# Side-chain swaps in a nanobody against a Bacillales acetyltransferase

The site on this putative ribosomal protein N-acetyltransferase from Bacillales posed a mixed chemical problem. Its strands displayed aromatic rings and small residues beside charged groups, so a binder had to cover nonpolar surface while accommodating polar neighbors.

Target sequence: MQKFAAGNGFEAGIWHRGQLAGVIGIHYIDRVNRKTSIGYWLGESFQGMGLMTKACKACIDYLLVEQGMNRVEIRCAVENQRSRAIPERLGFTNEGTIRDAEWLYDHFVDHVVYGMLAREWKKCE

Starting nanobody: EVQLLESGGGEVQPGGSLRLSCAASGFTFSGSAMHWYRQAPGKQREWVSTIWVSGNTYYAESVKGRFTISRDNAKNTLYLQMSSLRAEDTAVYYCARLTTGPIFHLVWGQGTLVTVKP

Folding the sequences together gives this model.
Amino acid sequence: MQKFAAGNGFEAGIWHRGQLAGVIGIHYIDRVNRKTSIGYWLGESFQGMGLMTKACKACIDYLLVEQGMNRVEIRCAVENQRSRAIPERLGFTNEGTIRDAEWLYDHFVDHVVYGMLAREWKKCE
Amino acid sequence: EVQLLESGGGEVQPGGSLRLSCAASGFTFSGSAMHWYRQAPGKQREWVSTIWVSGNTYYAESVKGRFTISRDNAKNTLYLQMSSLRAEDTAVYYCARLTTGPIFHLVWGQGTLVTVKP
Repeated sequence: MQKFAAGNGFEAGIWHRGQLAGVIGIHYIDRVNRKTSIGYWLGESFQGMGLMTKACKACIDYLLVEQGMNRVEIRCAVENQRSRAIPERLGFTNEGTIRDAEWLYDHFVDHVVYGMLAREWKKCE
Repeated sequence: EVQLLESGGGEVQPGGSLRLSCAASGFTFSGSAMHWYRQAPGKQREWVSTIWVSGNTYYAESVKGRFTISRDNAKNTLYLQMSSLRAEDTAVYYCARLTTGPIFHLVWGQGTLVTVKP
């Protein structure tokens, strides 16, 4: 069983049986261009349970349907197949790769950009 | 540069107490949720406790009632007060923070060893 606990501002915990399974958050809300971005992290022991997909779906519903955003962006490290599976499962469009987008510990990582539009999301309902 | 430096570990008898500290720098400490994890020999790292920016605290069932997480935003320091320690609490304890930016990564300190002698 998973639960959300709203953090301060744009982050919320994903809870499973009293354990912190992961975090989901909103990176920014650009109300002028009606676009936003979400990010997430899921602990290794909680992979493969559908927890993050459900959390992402709820967050995207909130942003695209309730808050009137037009576009939600998700970035993933290119090599992180589990993170990438979530926007792919939810029907996001792969919009390209940003090379050397982040310095992580001791090396650069590339980011893949996934986008979802409100008209695409609402049609799938 | 983000740095998380744990201290306060050591040897203690069953039933004893220790207070762990984590000195943080390189990010806005007061705006970040902070976490404690631990890793016992031969086991995976497991979540112990979290304190949110709001001050709300959460604990793993195995430590509830015995451990208290707290923070001092003026000193950029996270604490874990451990009491009623048991042999199964023996582990390396890590301070952790999720990075900000377009992708979240969990960043760990170097850890401090707590040994509860049988």

All structures and binding changes were predicted by computer, and none was measured experimentally. Residues were numbered sequentially along each chain, not by an antibody scheme. Each design was built from, and compared with, the parent sequence, meaning the best one so far.

## 1. I103Q

In the binder's CDR3 loop, I103 lay against target R75, C76, A77 and H111. Swapping it for glutamine left computed binding about level, and isoleucine stayed. Q103 hydrogen-bonded to the target's A77 backbone and touched N80, while binder W52 and F104 gained contacts. Hydrogen bonds from binder G101 to target H27 and binder H105 to target E102 disappeared, perhaps offsetting the gains.

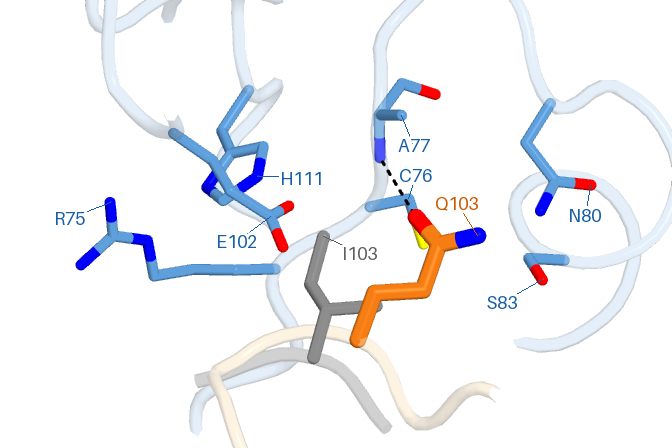
I103Q near target R75, A77 and N80, with the old side chain gray, the new one orange and target residues blue. Here and below, any dashes link polar atoms that lie close in one sampled model; the text counts only contacts that most of the models share.

## 2. Y59W and V107P

Y59 in CDR2 grazed target G18, and V107 in CDR3 had no consistent partner. Computed binding went down sharply with the paired swaps, which were discarded. The binder could not be placed reliably. Proline may have distorted the base of CDR3, but neither swap was tested alone.

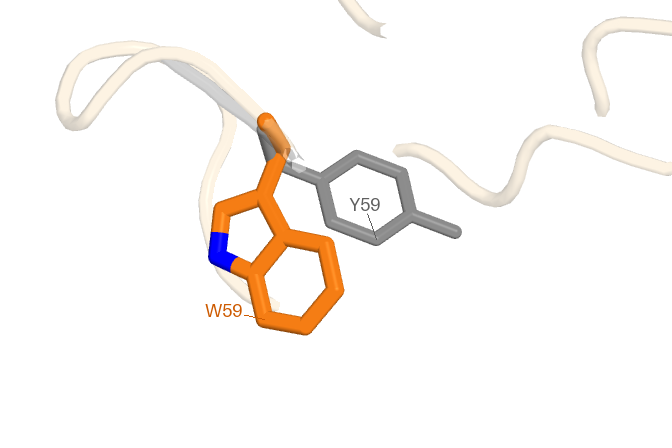
Y59W overlaid on the earlier design's pose, with no target residue close enough to draw.

## 3. V53A

V53 in CDR2 made no lasting contact with the target. The calculation was indifferent to alanine, so valine remained. A53 also lacked a partner, suggesting that this side chain contributed little.

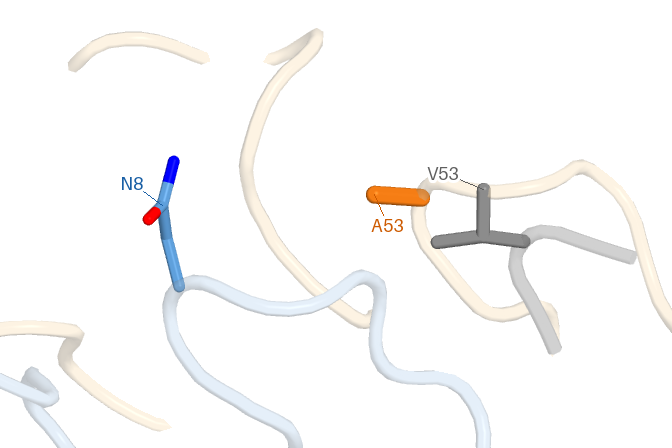
V53A shown with target N8.

## 4. W52V and P102T

W52 in CDR2 covered target A12 and G13, while P102 in CDR3 met target R75 and hydrogen-bonded through its backbone to H27. The double swap was predicted to diminish binding and was dropped. No dependable binding geometry emerged. Losing either tryptophan's broad ring or proline's rigidity could have been responsible.

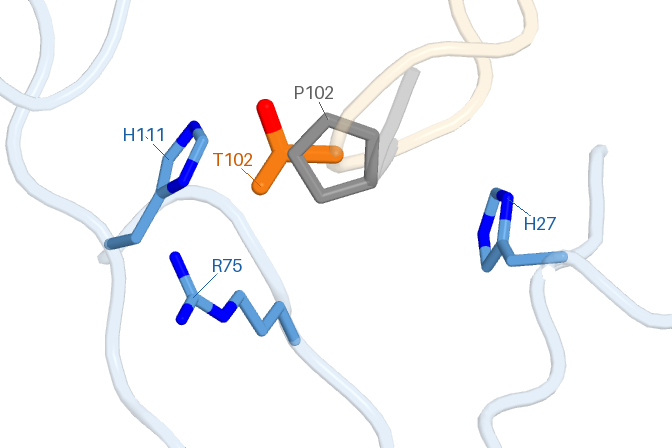
P102T with target H27, R75 and H111.

## 5. I103V

This swap shortened binder I103, which touched target R75, C76, A77 and H111, by one carbon. Computed binding went up, and the design became the parent sequence. V103 kept all those partners except A77, and binder G101 lost its hydrogen bond to target H27. The contacts did not explain the gain, though a compact branched side chain may have fitted more easily.

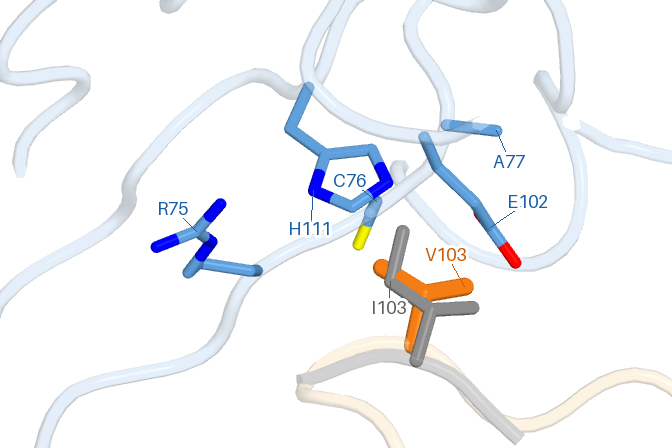
I103V with target R75, C76, A77 and H111.

## 6. T50Y

T50 in CDR2 only brushed target L20. Tyrosine was disfavored by the calculation and was not kept. Y50 rested more fully against L20, while binder W52 exchanged target G13 for E11. The added ring may have crowded the tryptophan out of a better position.

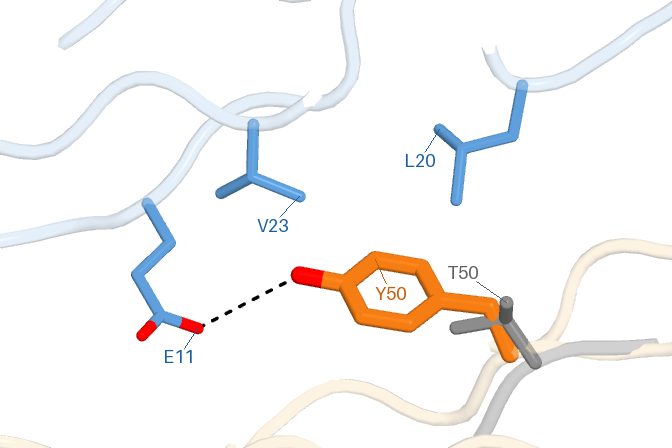
T50Y beside target E11, L20 and V23.

## 7. N56Q

N56 in CDR2 had no regular target partner. Lengthening it to glutamine made little difference to predicted binding, and the parent sequence stood. The longer amide found no partner either, probably remaining in solvent.

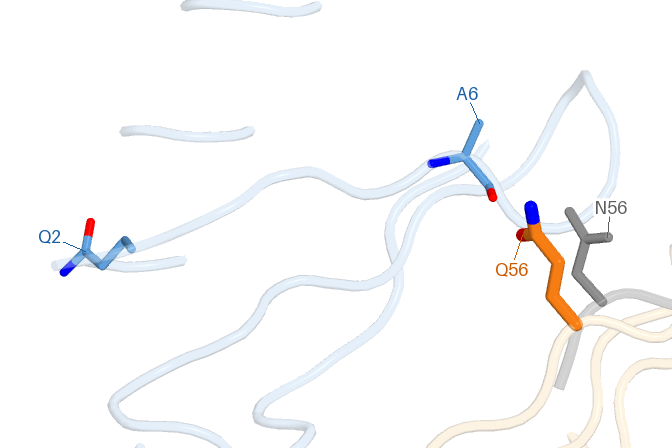
N56Q shown with target Q2 and A6.

## 8. P102Q

Binder P102, which touched target R75 and formed a backbone hydrogen bond to H27, was swapped alone. Computed binding went down, so proline was retained. Q102 preserved both interactions, suggesting that proline's value lay in restricting the loop's shape.

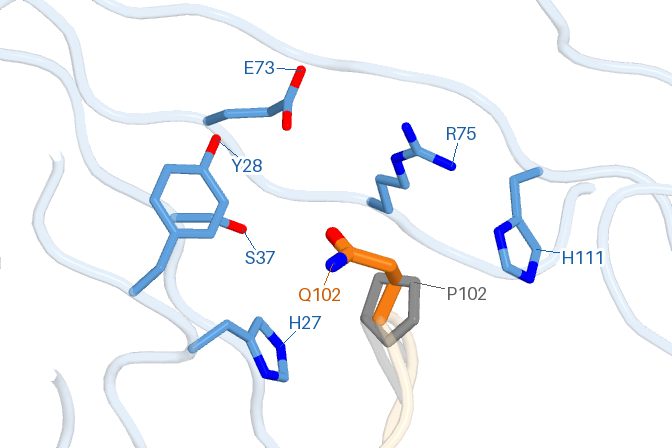
P102Q among target H27, R75 and H111.

## 9. L98F and T99A

In CDR3, L98 sat against target V23 and W41, and T99 lightly touched target E102. The calculation disfavored the pair, and neither swap advanced. F98 kept leucine's partners and A99 had none; binder W52 added target E11 and A12, and binder P102 added target H111. Phenylalanine may have been too bulky, or threonine may have supported the loop.

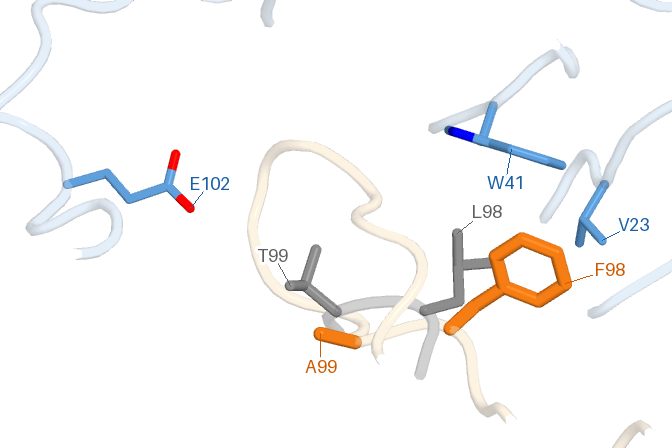
L98F and T99A with target V23, W41 and E102.

## 10. H105F

H105 in CDR3 hydrogen-bonded to target E102 and leaned on target L104. Phenylalanine was predicted to diminish binding, and histidine stayed. F105 touched target A77 and L104, and binder P102 reached target H111, but the hydrogen bond was gone. A nonpolar ring probably left the target's carboxylate less well satisfied.

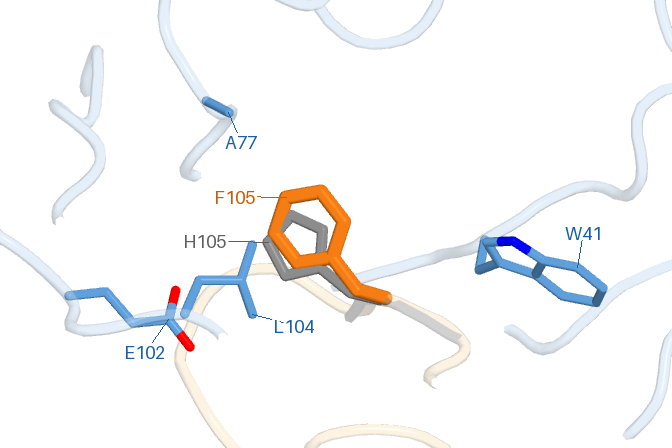
H105F beside target A77, E102 and L104.

## 11. S54H

S54 in CDR2 made marginal contact with target Q2. With histidine, computed binding was essentially unchanged, and the swap was not adopted. H54 made no persistent contact, implying that the original one mattered little.

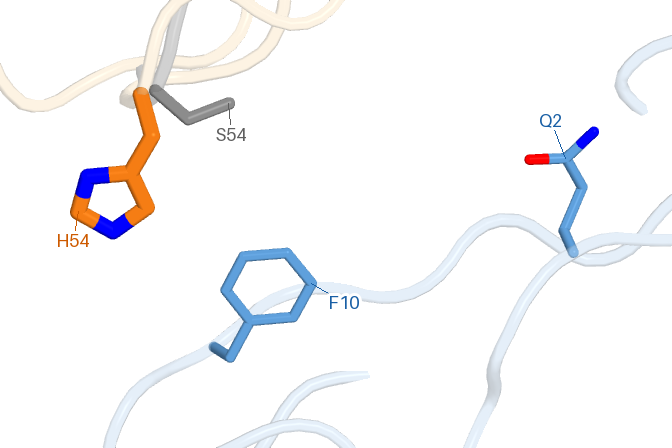
S54H shown with target Q2 and F10.

## 12. F104Y

F104 in CDR3 lay across target G25, H27, G39 and Y40. Adding a hydroxyl neither raised nor lowered computed binding appreciably, leaving the parent sequence in place. Y104 kept these partners, touched target W41 and hydrogen-bonded to E11. That bond may only have repaid the cost of removing water from the polar groups.

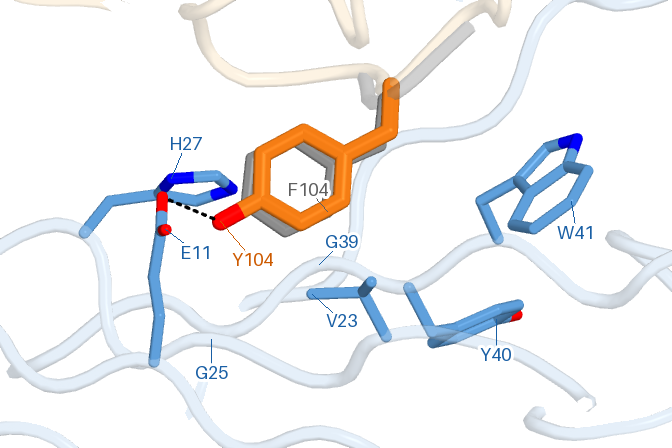
F104Y among target E11, G25, H27, G39, Y40 and W41.

## 13. T100S and F104M

Within CDR3, T100 lacked a stable contact, whereas F104 covered target G25, H27, G39 and Y40. Together the swaps were predicted to boost binding, and both were carried forward. S100 skimmed target H27, and M104 retained all the ring's partners but G25. Flexible methionine may have followed the surface better, although its effect could not be separated from serine's.

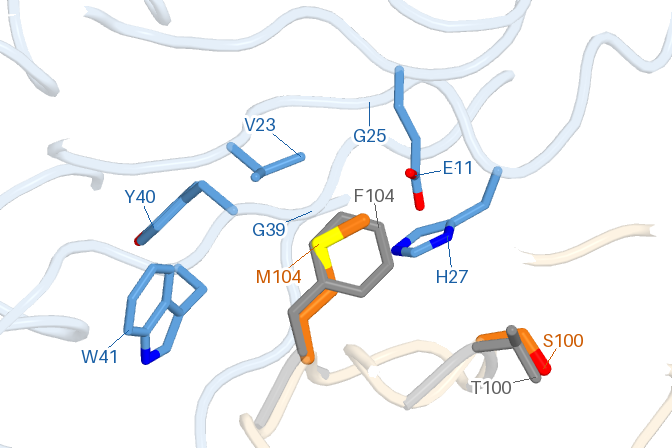
F104M and T100S with target G25, H27, G39 and Y40.

## 14. L106M

L106 in CDR3 rested on target W41. Methionine was favored by the calculation and entered the parent sequence. M106 touched the same tryptophan, where its unbranched chain and polarizable sulfur plausibly made a closer fit to the ring.

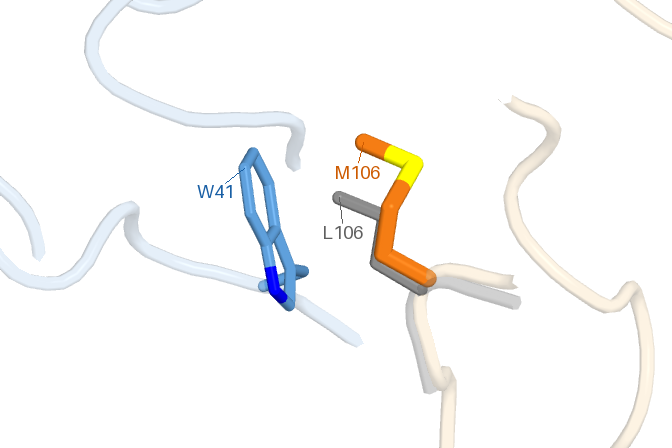
L106M beside target W41.

## 15. Y58H

Y58 in CDR2 lay against target W15. Computed binding went up with histidine, which was kept. H58 still met W15, so the contacts offered no clear explanation. The smaller ring may have found a better angle against the tryptophan.

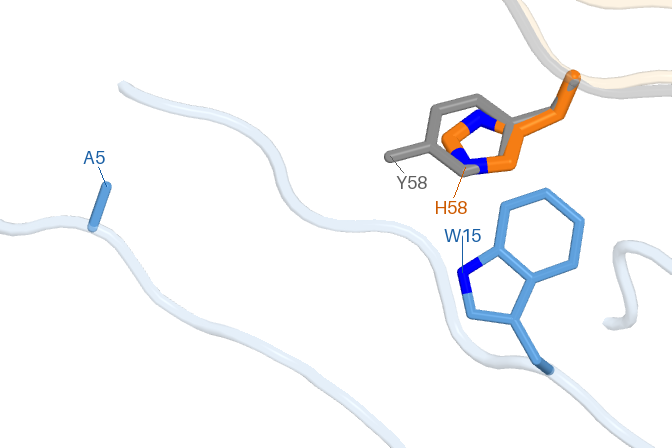
Y58H with target A5 and W15.

## 16. H58D and G101M

Binder H58 contacted target W15, while G101 in CDR3 scarcely reached target H27. This combination was predicted to diminish binding and was set aside. D58 stayed against W15 and M101 pressed on H27. Binder S100 gained a backbone hydrogen bond to H27, and binder P102 touched target H111. Either a carboxylate beside tryptophan or the loss of glycine's flexibility could have outweighed these additions.

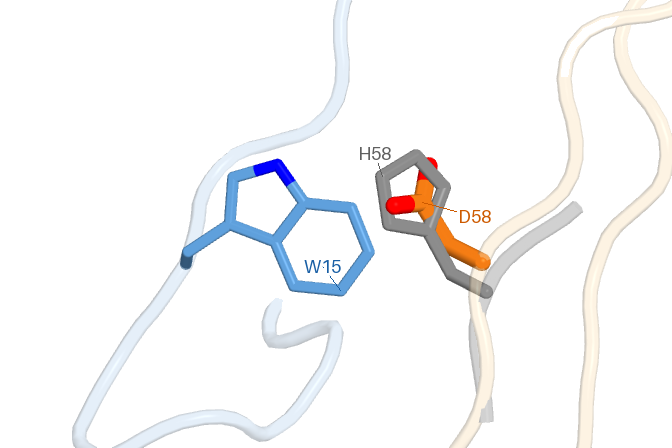
H58D beside target W15.

## 17. G101P

Binder G101, in glancing contact with target H27, was swapped for proline. Computed binding went down, and glycine remained. P101 made fuller contact with H27, but its ring probably restricted a turn that relied on glycine's backbone freedom.

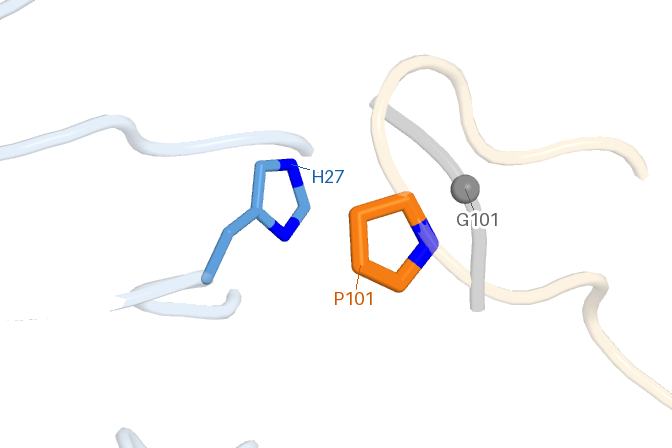
G101P beside target H27.

## The final design and what the predictions favored

Design 15 was the best overall, combining Y58H, T100S, I103V, F104M and L106M. Its predicted binding was far better than that of the starting nanobody, and its interface was modelled with confidence.

Final sequence: EVQLLESGGGEVQPGGSLRLSCAASGFTFSGSAMHWYRQAPGKQREWVSTIWVSGNTHYAESVKGRFTISRDNAKNTLYLQMSSLRAEDTAVYYCARLTSGPVMHMVWGQGTLVTVKP

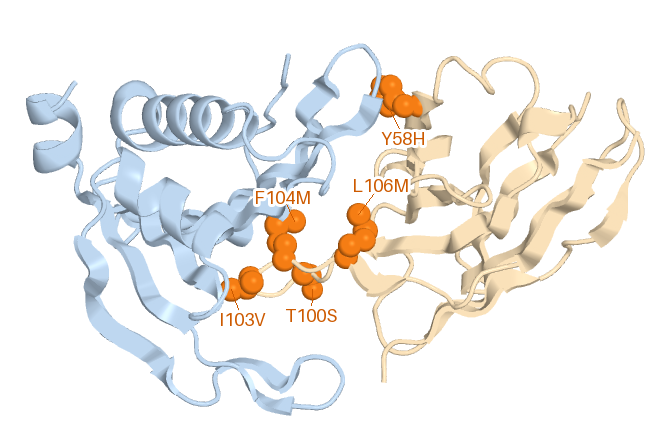
The whole final complex, with the target pale blue, the binder pale orange and side chains that differ from the start as orange spheres.

CDR3 carried much of the modelled interface. There the predictions favored nonpolar side chains of moderate size: valine at 103 against target R75, C76 and H111, and methionine at 106 against target W41, with its backbone hydrogen-bonded to target Y105. Position 104, over target H27, G39 and Y40, accepted phenylalanine or tyrosine, and methionine was favored there when paired with serine at 100. The calculations also supported keeping binder G101 and P102, probably for loop shape, and binder H105 as a polar partner for target E102.

Outside that loop, histidine was preferred at binder position 58 against target W15, and binder W52 covered target G13 and L20. In the framework, W47 met target W15, Q19 and L20, and Q44 hydrogen-bonded to target S45, although neither binder position was varied.

The predictions argued against tyrosine at binder position 50, proline at 101, glutamine at 102 and phenylalanine at 105. Proline at 107, aspartate at 58, valine at 52 and phenylalanine at 98 were suspect, but appeared only in paired swaps. Overall, the calculations favored modest reshaping at existing contacts, while swaps that added contacts repeatedly brought no predicted gain.